# Redesigning a minibinder for a putative Se/S carrier protein

This site poses a mixed chemical problem: a binder must accommodate greasy side chains, exposed backbone groups and neighboring opposite charges. The target is a putative Se/S carrier protein-like domain-containing protein from a Syntrophomonadaceae bacterium.

Target sequence: MNSNLMNIRNYGIITFGSTSYALKAEKIMKRMEKTFMVIPTPREISASCGLAIKLETGLLDEYLQILAREKVSVEEVYRIEEEGRKKILHKVILDSN

Starting binder, 87 residues: SGETPEEIIEEIVEDVESGSDDARYYMGKRIDELAEFFVEYAANPKAAVEGIIELVMSRLAGVPEEDREHVRNKMREKMREYIKELQ

Structure prediction before any mutation:
Amino acid sequence: MNSNLMNIRNYGIITFGSTSYALKAEKIMKRMEKTFMVIPTPREISASCGLAIKLETGLLDEYLQILAREKVSVEEVYRIEEEGRKKILHKVILDSN
Amino acid sequence: SGETPEEIIEEIVEDVESGSDDARYYMGKRIDELAEFFVEYAANPKAAVEGIIELVMSRLAGVPEEDREHVRNKMREKMREYIKELQ
Repeated sequence: MNSNLMNIRNYGIITFGSTSYALKAEKIMKRMEKTFMVIPTPREISASCGLAIKLETGLLDEYLQILAREKVSVEEVYRIEEEGRKKILHKVILDSN
Repeated sequence: SGETPEEIIEEIVEDVESGSDDARYYMGKRIDELAEFFVEYAANPKAAVEGIIELVMSRLAGVPEEDREHVRNKMREKMREYIKELQ
């Protein structure tokens, strides 16, 4: 179900300002049967909450639209590329919500 | 193992809901596996631990409070121990 996400080298990360928002996001995406993983917020990202969600990069716009519709506040969004031992992070700039 | 965090969480929930002695034995092992995912590479291991504990608790809302608190305490204890071992 989510096993392919463990090994992908190009992915999106969404962080949250509180555990409550992270849990609401998880519930919504799980109920909608969307593909994602709950992960600890990676060491490379500074965030308020210890949980984030990992997803395929191409799904970021869809997931952000769902979360906005459900009034789940998102803190930061990243695209990450892994190349060997390096992670290259691209912070996604969000318009006003 | 090759299990995802979601699969491990589901197994913990199933173990708690079953209430059997065998399930209680395996729950500790599953908590250790989950700690490996959520502690070793976290930006803030303590925050990650509290977050994953609350996720598990949210799936146990139908379980008696006493049993939920037992699971919470066990997860906190084992995951804090894991954090100490990494330091």

Nothing here is measured in a lab: every structure and outcome is computed. Changes are made to the binder, and each design is compared with the working design, the best so far.

## F38L

Problem: How is F38L predicted to fare?

Solution: Far worse. In binder helix 2, F38 lies against target V38, I39, P40 and L51. Leucine keeps only P40, probably too small to cover this hydrophobic patch. Contacts with target M37 and K30 also go, despite new backbone hydrogen bonds to target R43.

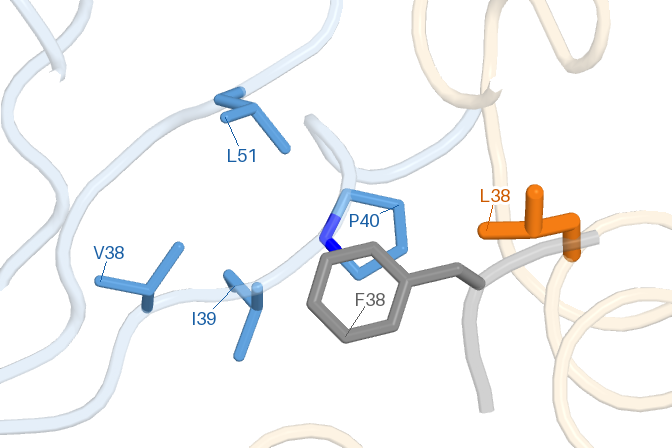
F38L beside target V38, I39, P40 and L51, with the old side chain gray, the new orange and target residues blue. Throughout, dashed lines are the polar contacts of just the one model drawn; the text counts only contacts that most of the models share.

## I52T+S58N

Problem: Is I52T+S58N predicted to be affinity-enhancing, affinity-reducing or neutral?

Solution: Affinity-reducing. In helix 3, position 52 grazes target L51 before and after, and N58 newly brushes target L23. These marginal contacts do not explain the loss.

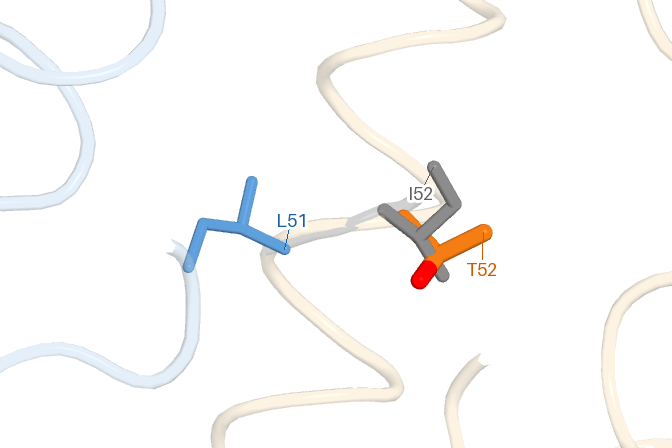
I52T beside target L51.

## P5E

Problem: After P5E, how well is the binder expected to bind?

Solution: Probably less well. Glutamate keeps this helix 1 position against target M37 and adds a hydrogen bond to the target's V38 backbone. Proline's rigid, nonpolar ring may simply suit the helix start and the methionine better.

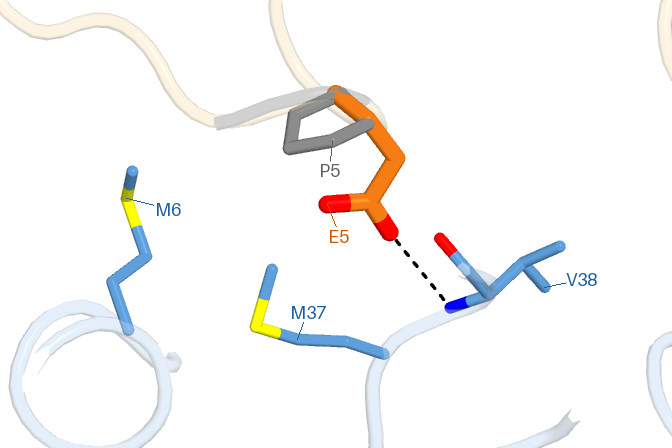
P5E with target M6, M37 and V38.

## Y41N

Problem: Is Y41N a predicted gain-of-affinity change?

Solution: Yes, modelled affinity improves. At the end of helix 2, tyrosine only skims target T41, P42 and R43. With asparagine, the backbone hydrogen-bonds to that of R43, so a smaller side chain may let the chains approach. Y41N enters the working design.

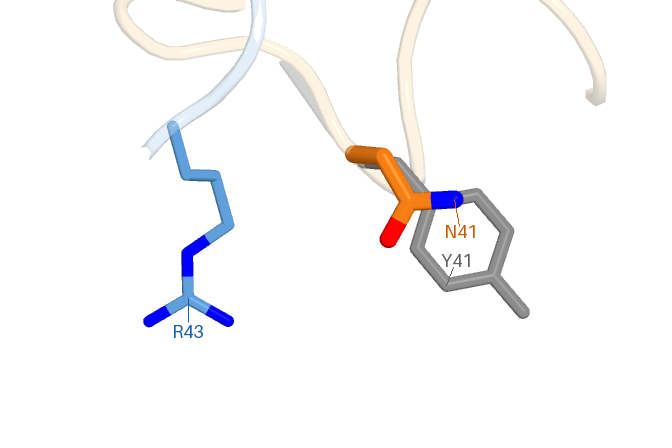
Y41N beside target R43.

## F38P+A43I

Problem: How does F38P+A43I compare in the prediction?

Solution: Far worse, with no reliable binding arrangement. Proline removes the aromatic anchor and may disrupt helix 2. Isoleucine adds bulk where the binder's loop pairs with the backbone of target T41. Either could be responsible.

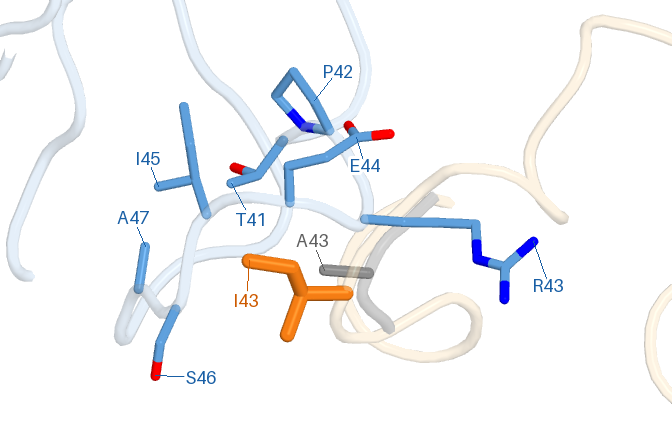
A43I, laid onto the earlier design's pose, with target T41 through A47.

## E6Y

Problem: How would you classify the predicted effect of E6Y?

Solution: Strongly affinity-reducing. E6, in helix 1, forms a salt bridge with target K30 but sits near the like charge of target E26. Tyrosine gives up the bridge, hydrogen-bonds to E26 and contacts target F36 and V38. Its ring may be too bulky here.

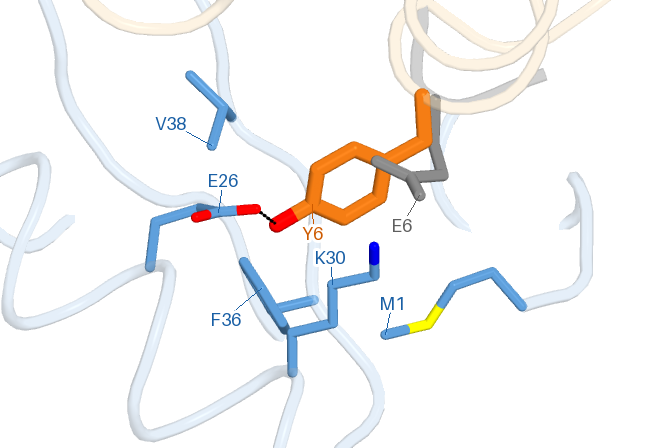
E6Y with target E26, K30, F36 and V38.

## E6V+F38M+L55Y

Problem: What binding is expected after E6V+F38M+L55Y?

Solution: Probably much weaker, and no dependable pose emerges. The design removes a salt bridge to target K30, replaces the anchoring ring and enlarges helix 3's L55, which rests on target L23, E26 and V38. The effects cannot be separated.

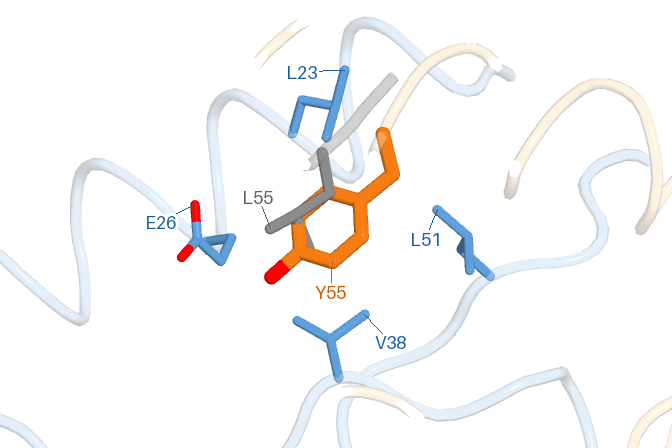
L55Y with target L23, E26, V38 and L51.

## A42G

Problem: Does A42G raise predicted affinity?

Solution: No, it falls sharply. Both versions of this loop residue make only glancing contact with target P40, T41 and R43, so contacts offer no explanation. Glycine may leave the loop too flexible here.

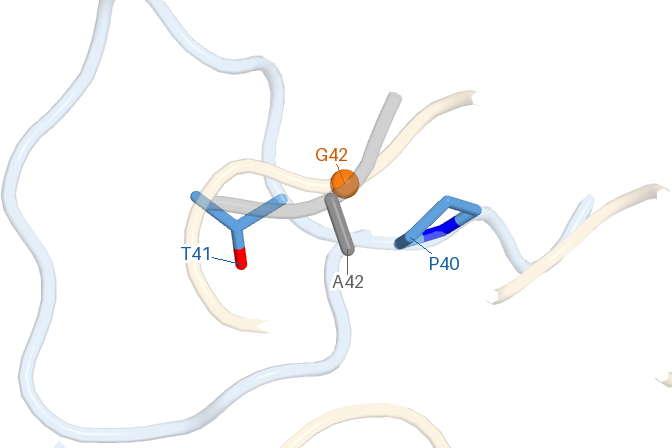
A42G beside target P40 and T41.

## E6N+A47K

Problem: How does E6N+A47K fare computationally?

Solution: Better. N6 trades the salt bridge to target K30, and the repulsion from E26, for hydrogen bonds to the backbone of F36 and V38, plus contact with M37. A compact amide plausibly suits this strand edge. In helix 3, where alanine grazed target G50, K47 hydrogen-bonds to the target's S48 backbone. Binder T4 and A42 also settle against target M37 and P40, respectively. Both changes are kept and share the credit.

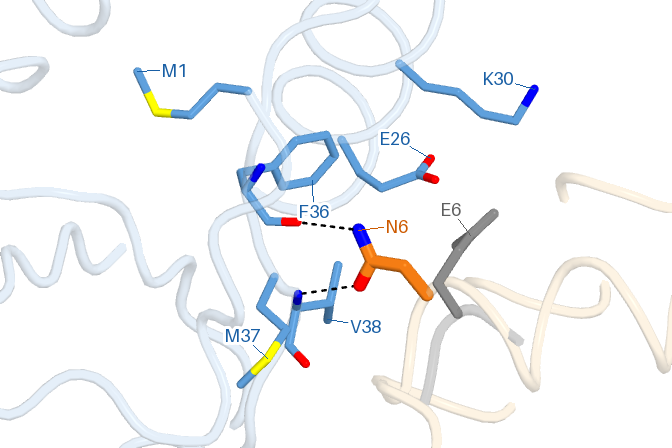
E6N with target E26, K30, F36, M37 and V38.

## E10W+A48L+I52Y

Problem: Is E10W+A48L+I52Y modelled as enhancing, reducing or neutral for affinity?

Solution: Strongly reducing, with no trustworthy placement. Tryptophan cannot keep helix 1's salt bridge to target K30. In helix 3, A48 sits against target P40 and I52 skirts V38 and L51, so larger residues may crowd the interface. No single cause is isolated.

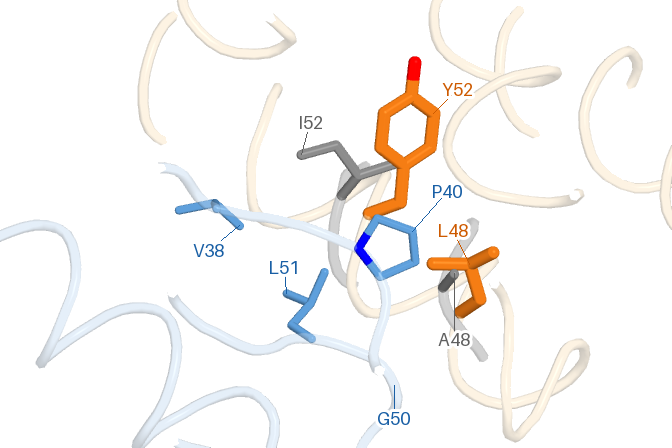
A48L+I52Y with target V38, P40, G50 and L51.

## G2N+Y26R+S58F

Problem: How well should the binder bind after G2N+Y26R+S58F?

Solution: Predicted binding is about the same. Position 2 still brushes target M6, and position 26, in helix 2, makes no lasting contact. F58 gains packing against target L23 and K27 without net benefit. The working design stands.

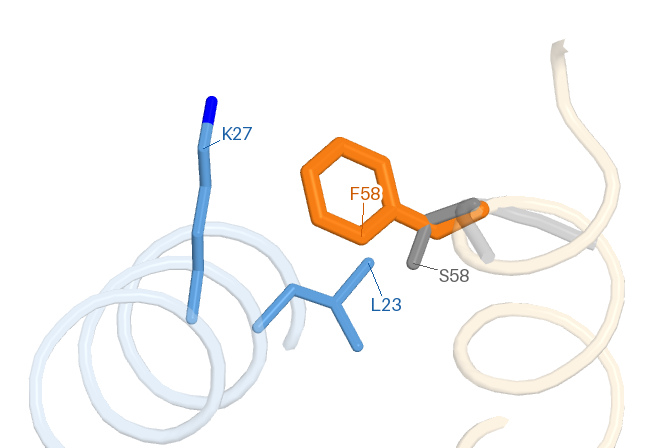
S58F beside target L23 and K27.

## E10D+S18E+A43G

Problem: Does E10D+S18E+A43G bring a predicted affinity gain?

Solution: Yes. The shorter D10 keeps the salt bridge to target K30 while shedding its packing there. G43 retains the backbone bond to target T41 but no longer leans on R43. Position 18, in helix 1, has no stable contact either way. The contacts leave the gain unexplained; all three changes carry forward.

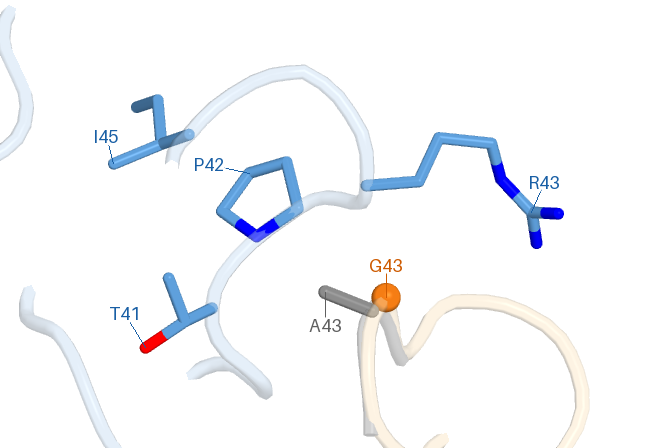
A43G with target T41, P42, R43 and I45.

## E3R

Problem: How is E3R expected to fare?

Solution: About equally. Near the binder's N-terminus, either residue only grazes target M6, so reversing the charge seems to matter little. It is not kept.

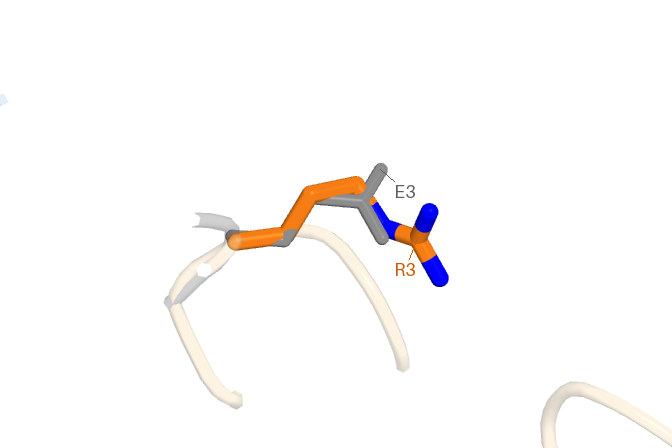
E3R, with no target residue close enough to be drawn.

## F37Y+E54R

Problem: How does F37Y+E54R classify for predicted affinity?

Solution: Neutral. In helix 2, tyrosine preserves phenylalanine's packing against target M6 and P40. In helix 3, E54 skims target T19 and L23, whereas R54 rests on T19 and hydrogen-bonds to S20. With no net gain, neither is adopted.

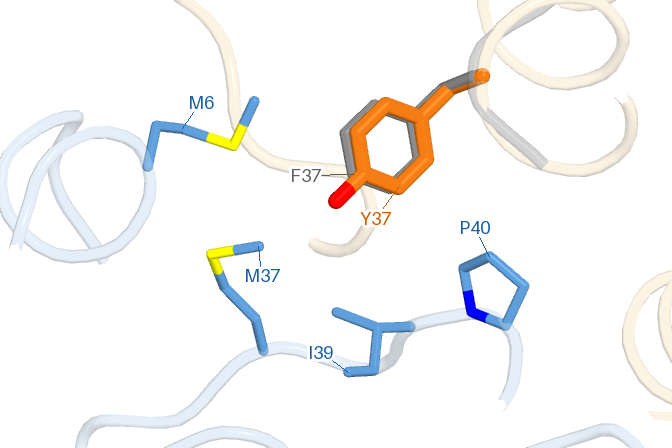
F37Y with target M6, M37, I39 and P40.

## N6E+D22E+N41E

Problem: After N6E+D22E+N41E, what binding is predicted?

Solution: Much weaker. E6 loses the backbone hydrogen bonds to target F36 and V38 and returns a negative charge beside E26, now without a bridge to K30. Position 22 has no persistent contact, and position 41 stays marginal near target P40 and R43. Position 6 is the likeliest cause, though it is not isolated.

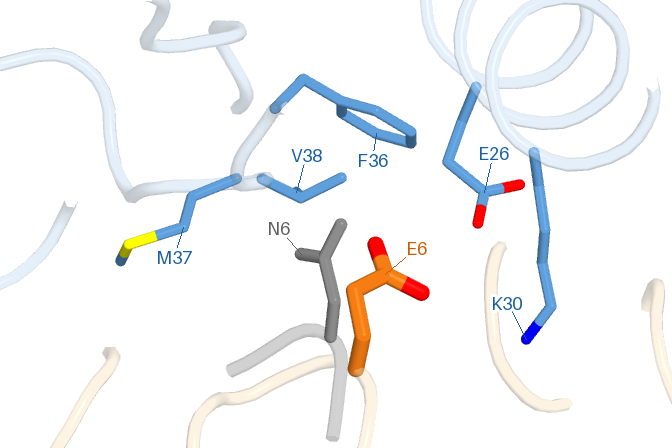
N6E with target E26, K30, F36, M37 and V38.

## N6W+L55Y

Problem: Is N6W+L55Y a gain in predicted affinity?

Solution: No, it is a large loss. W6 lies against target M6 and M37 but forfeits the backbone hydrogen bonds. Y55 keeps target L23, E26 and V38 but loses L51. Although binder K47 gains contact with target S48, T4 and P5 leave M37 and D10's salt bridge breaks, suggesting that the added bulk displaces helix 1.

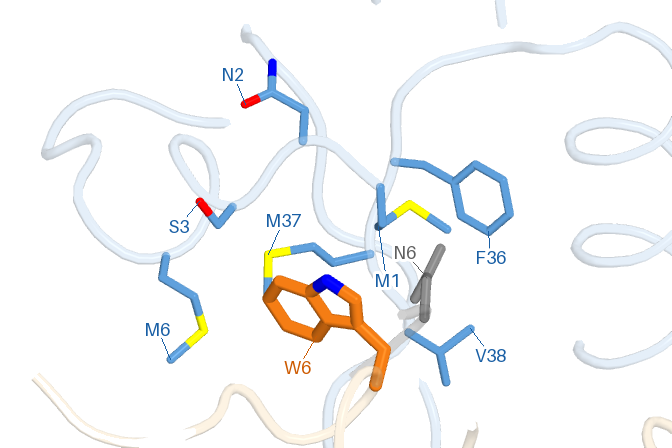
N6W with target M6, F36, M37 and V38.

## What this target wants

The best design carries E6N+E10D+S18E+Y41N+A43G+A47K. It is predicted to bind far better than the start, with a confidently modelled interface.

Final sequence: SGETPNEIIDEIVEDVEEGSDDARYYMGKRIDELAEFFVENAGNPKKAVEGIIELVMSRLAGVPEEDREHVRNKMREKMREYIKELQ

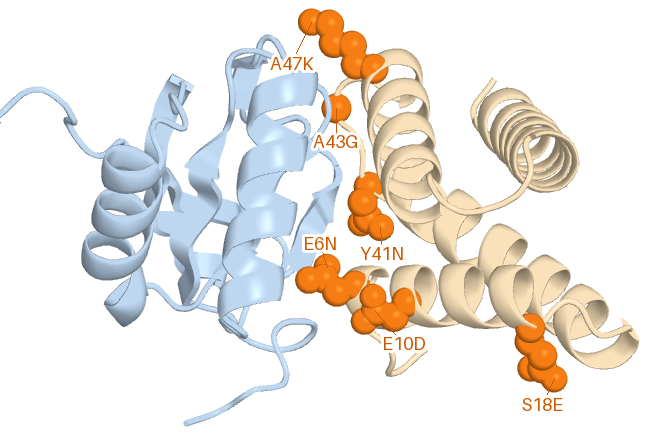
The final complex, target pale blue and binder pale orange, with side chains that differ from the start as orange spheres.

The predictions favor a fitted hydrophobic center: binder F38 across target V38, I39, P40 and L51, leucine at 55 beside it, and an aromatic at 37 and small A48 against P40. In helix 1, they favor proline at 5 against target M37 and a neutral amide at 6 facing the strand backbone. Binder D10 and R59 complement target K30 and E26, respectively.

Around the binder's loop, they favor asparagine over tyrosine at 41, alanine at 42 and a small residue at 43, with backbone bonds from positions 40 and 43 to target R43 and T41. Binder K47 ends up hydrogen-bonded to the backbone of target A47.

The predictions disfavor replacing F38, glutamate at 5, glycine at 42 and large rings at 6. Bulk at 43, 48, 52 or 55 is suspect, though seen only in combinations. Extra peripheral contacts at 54 and 58 come with no predicted gain.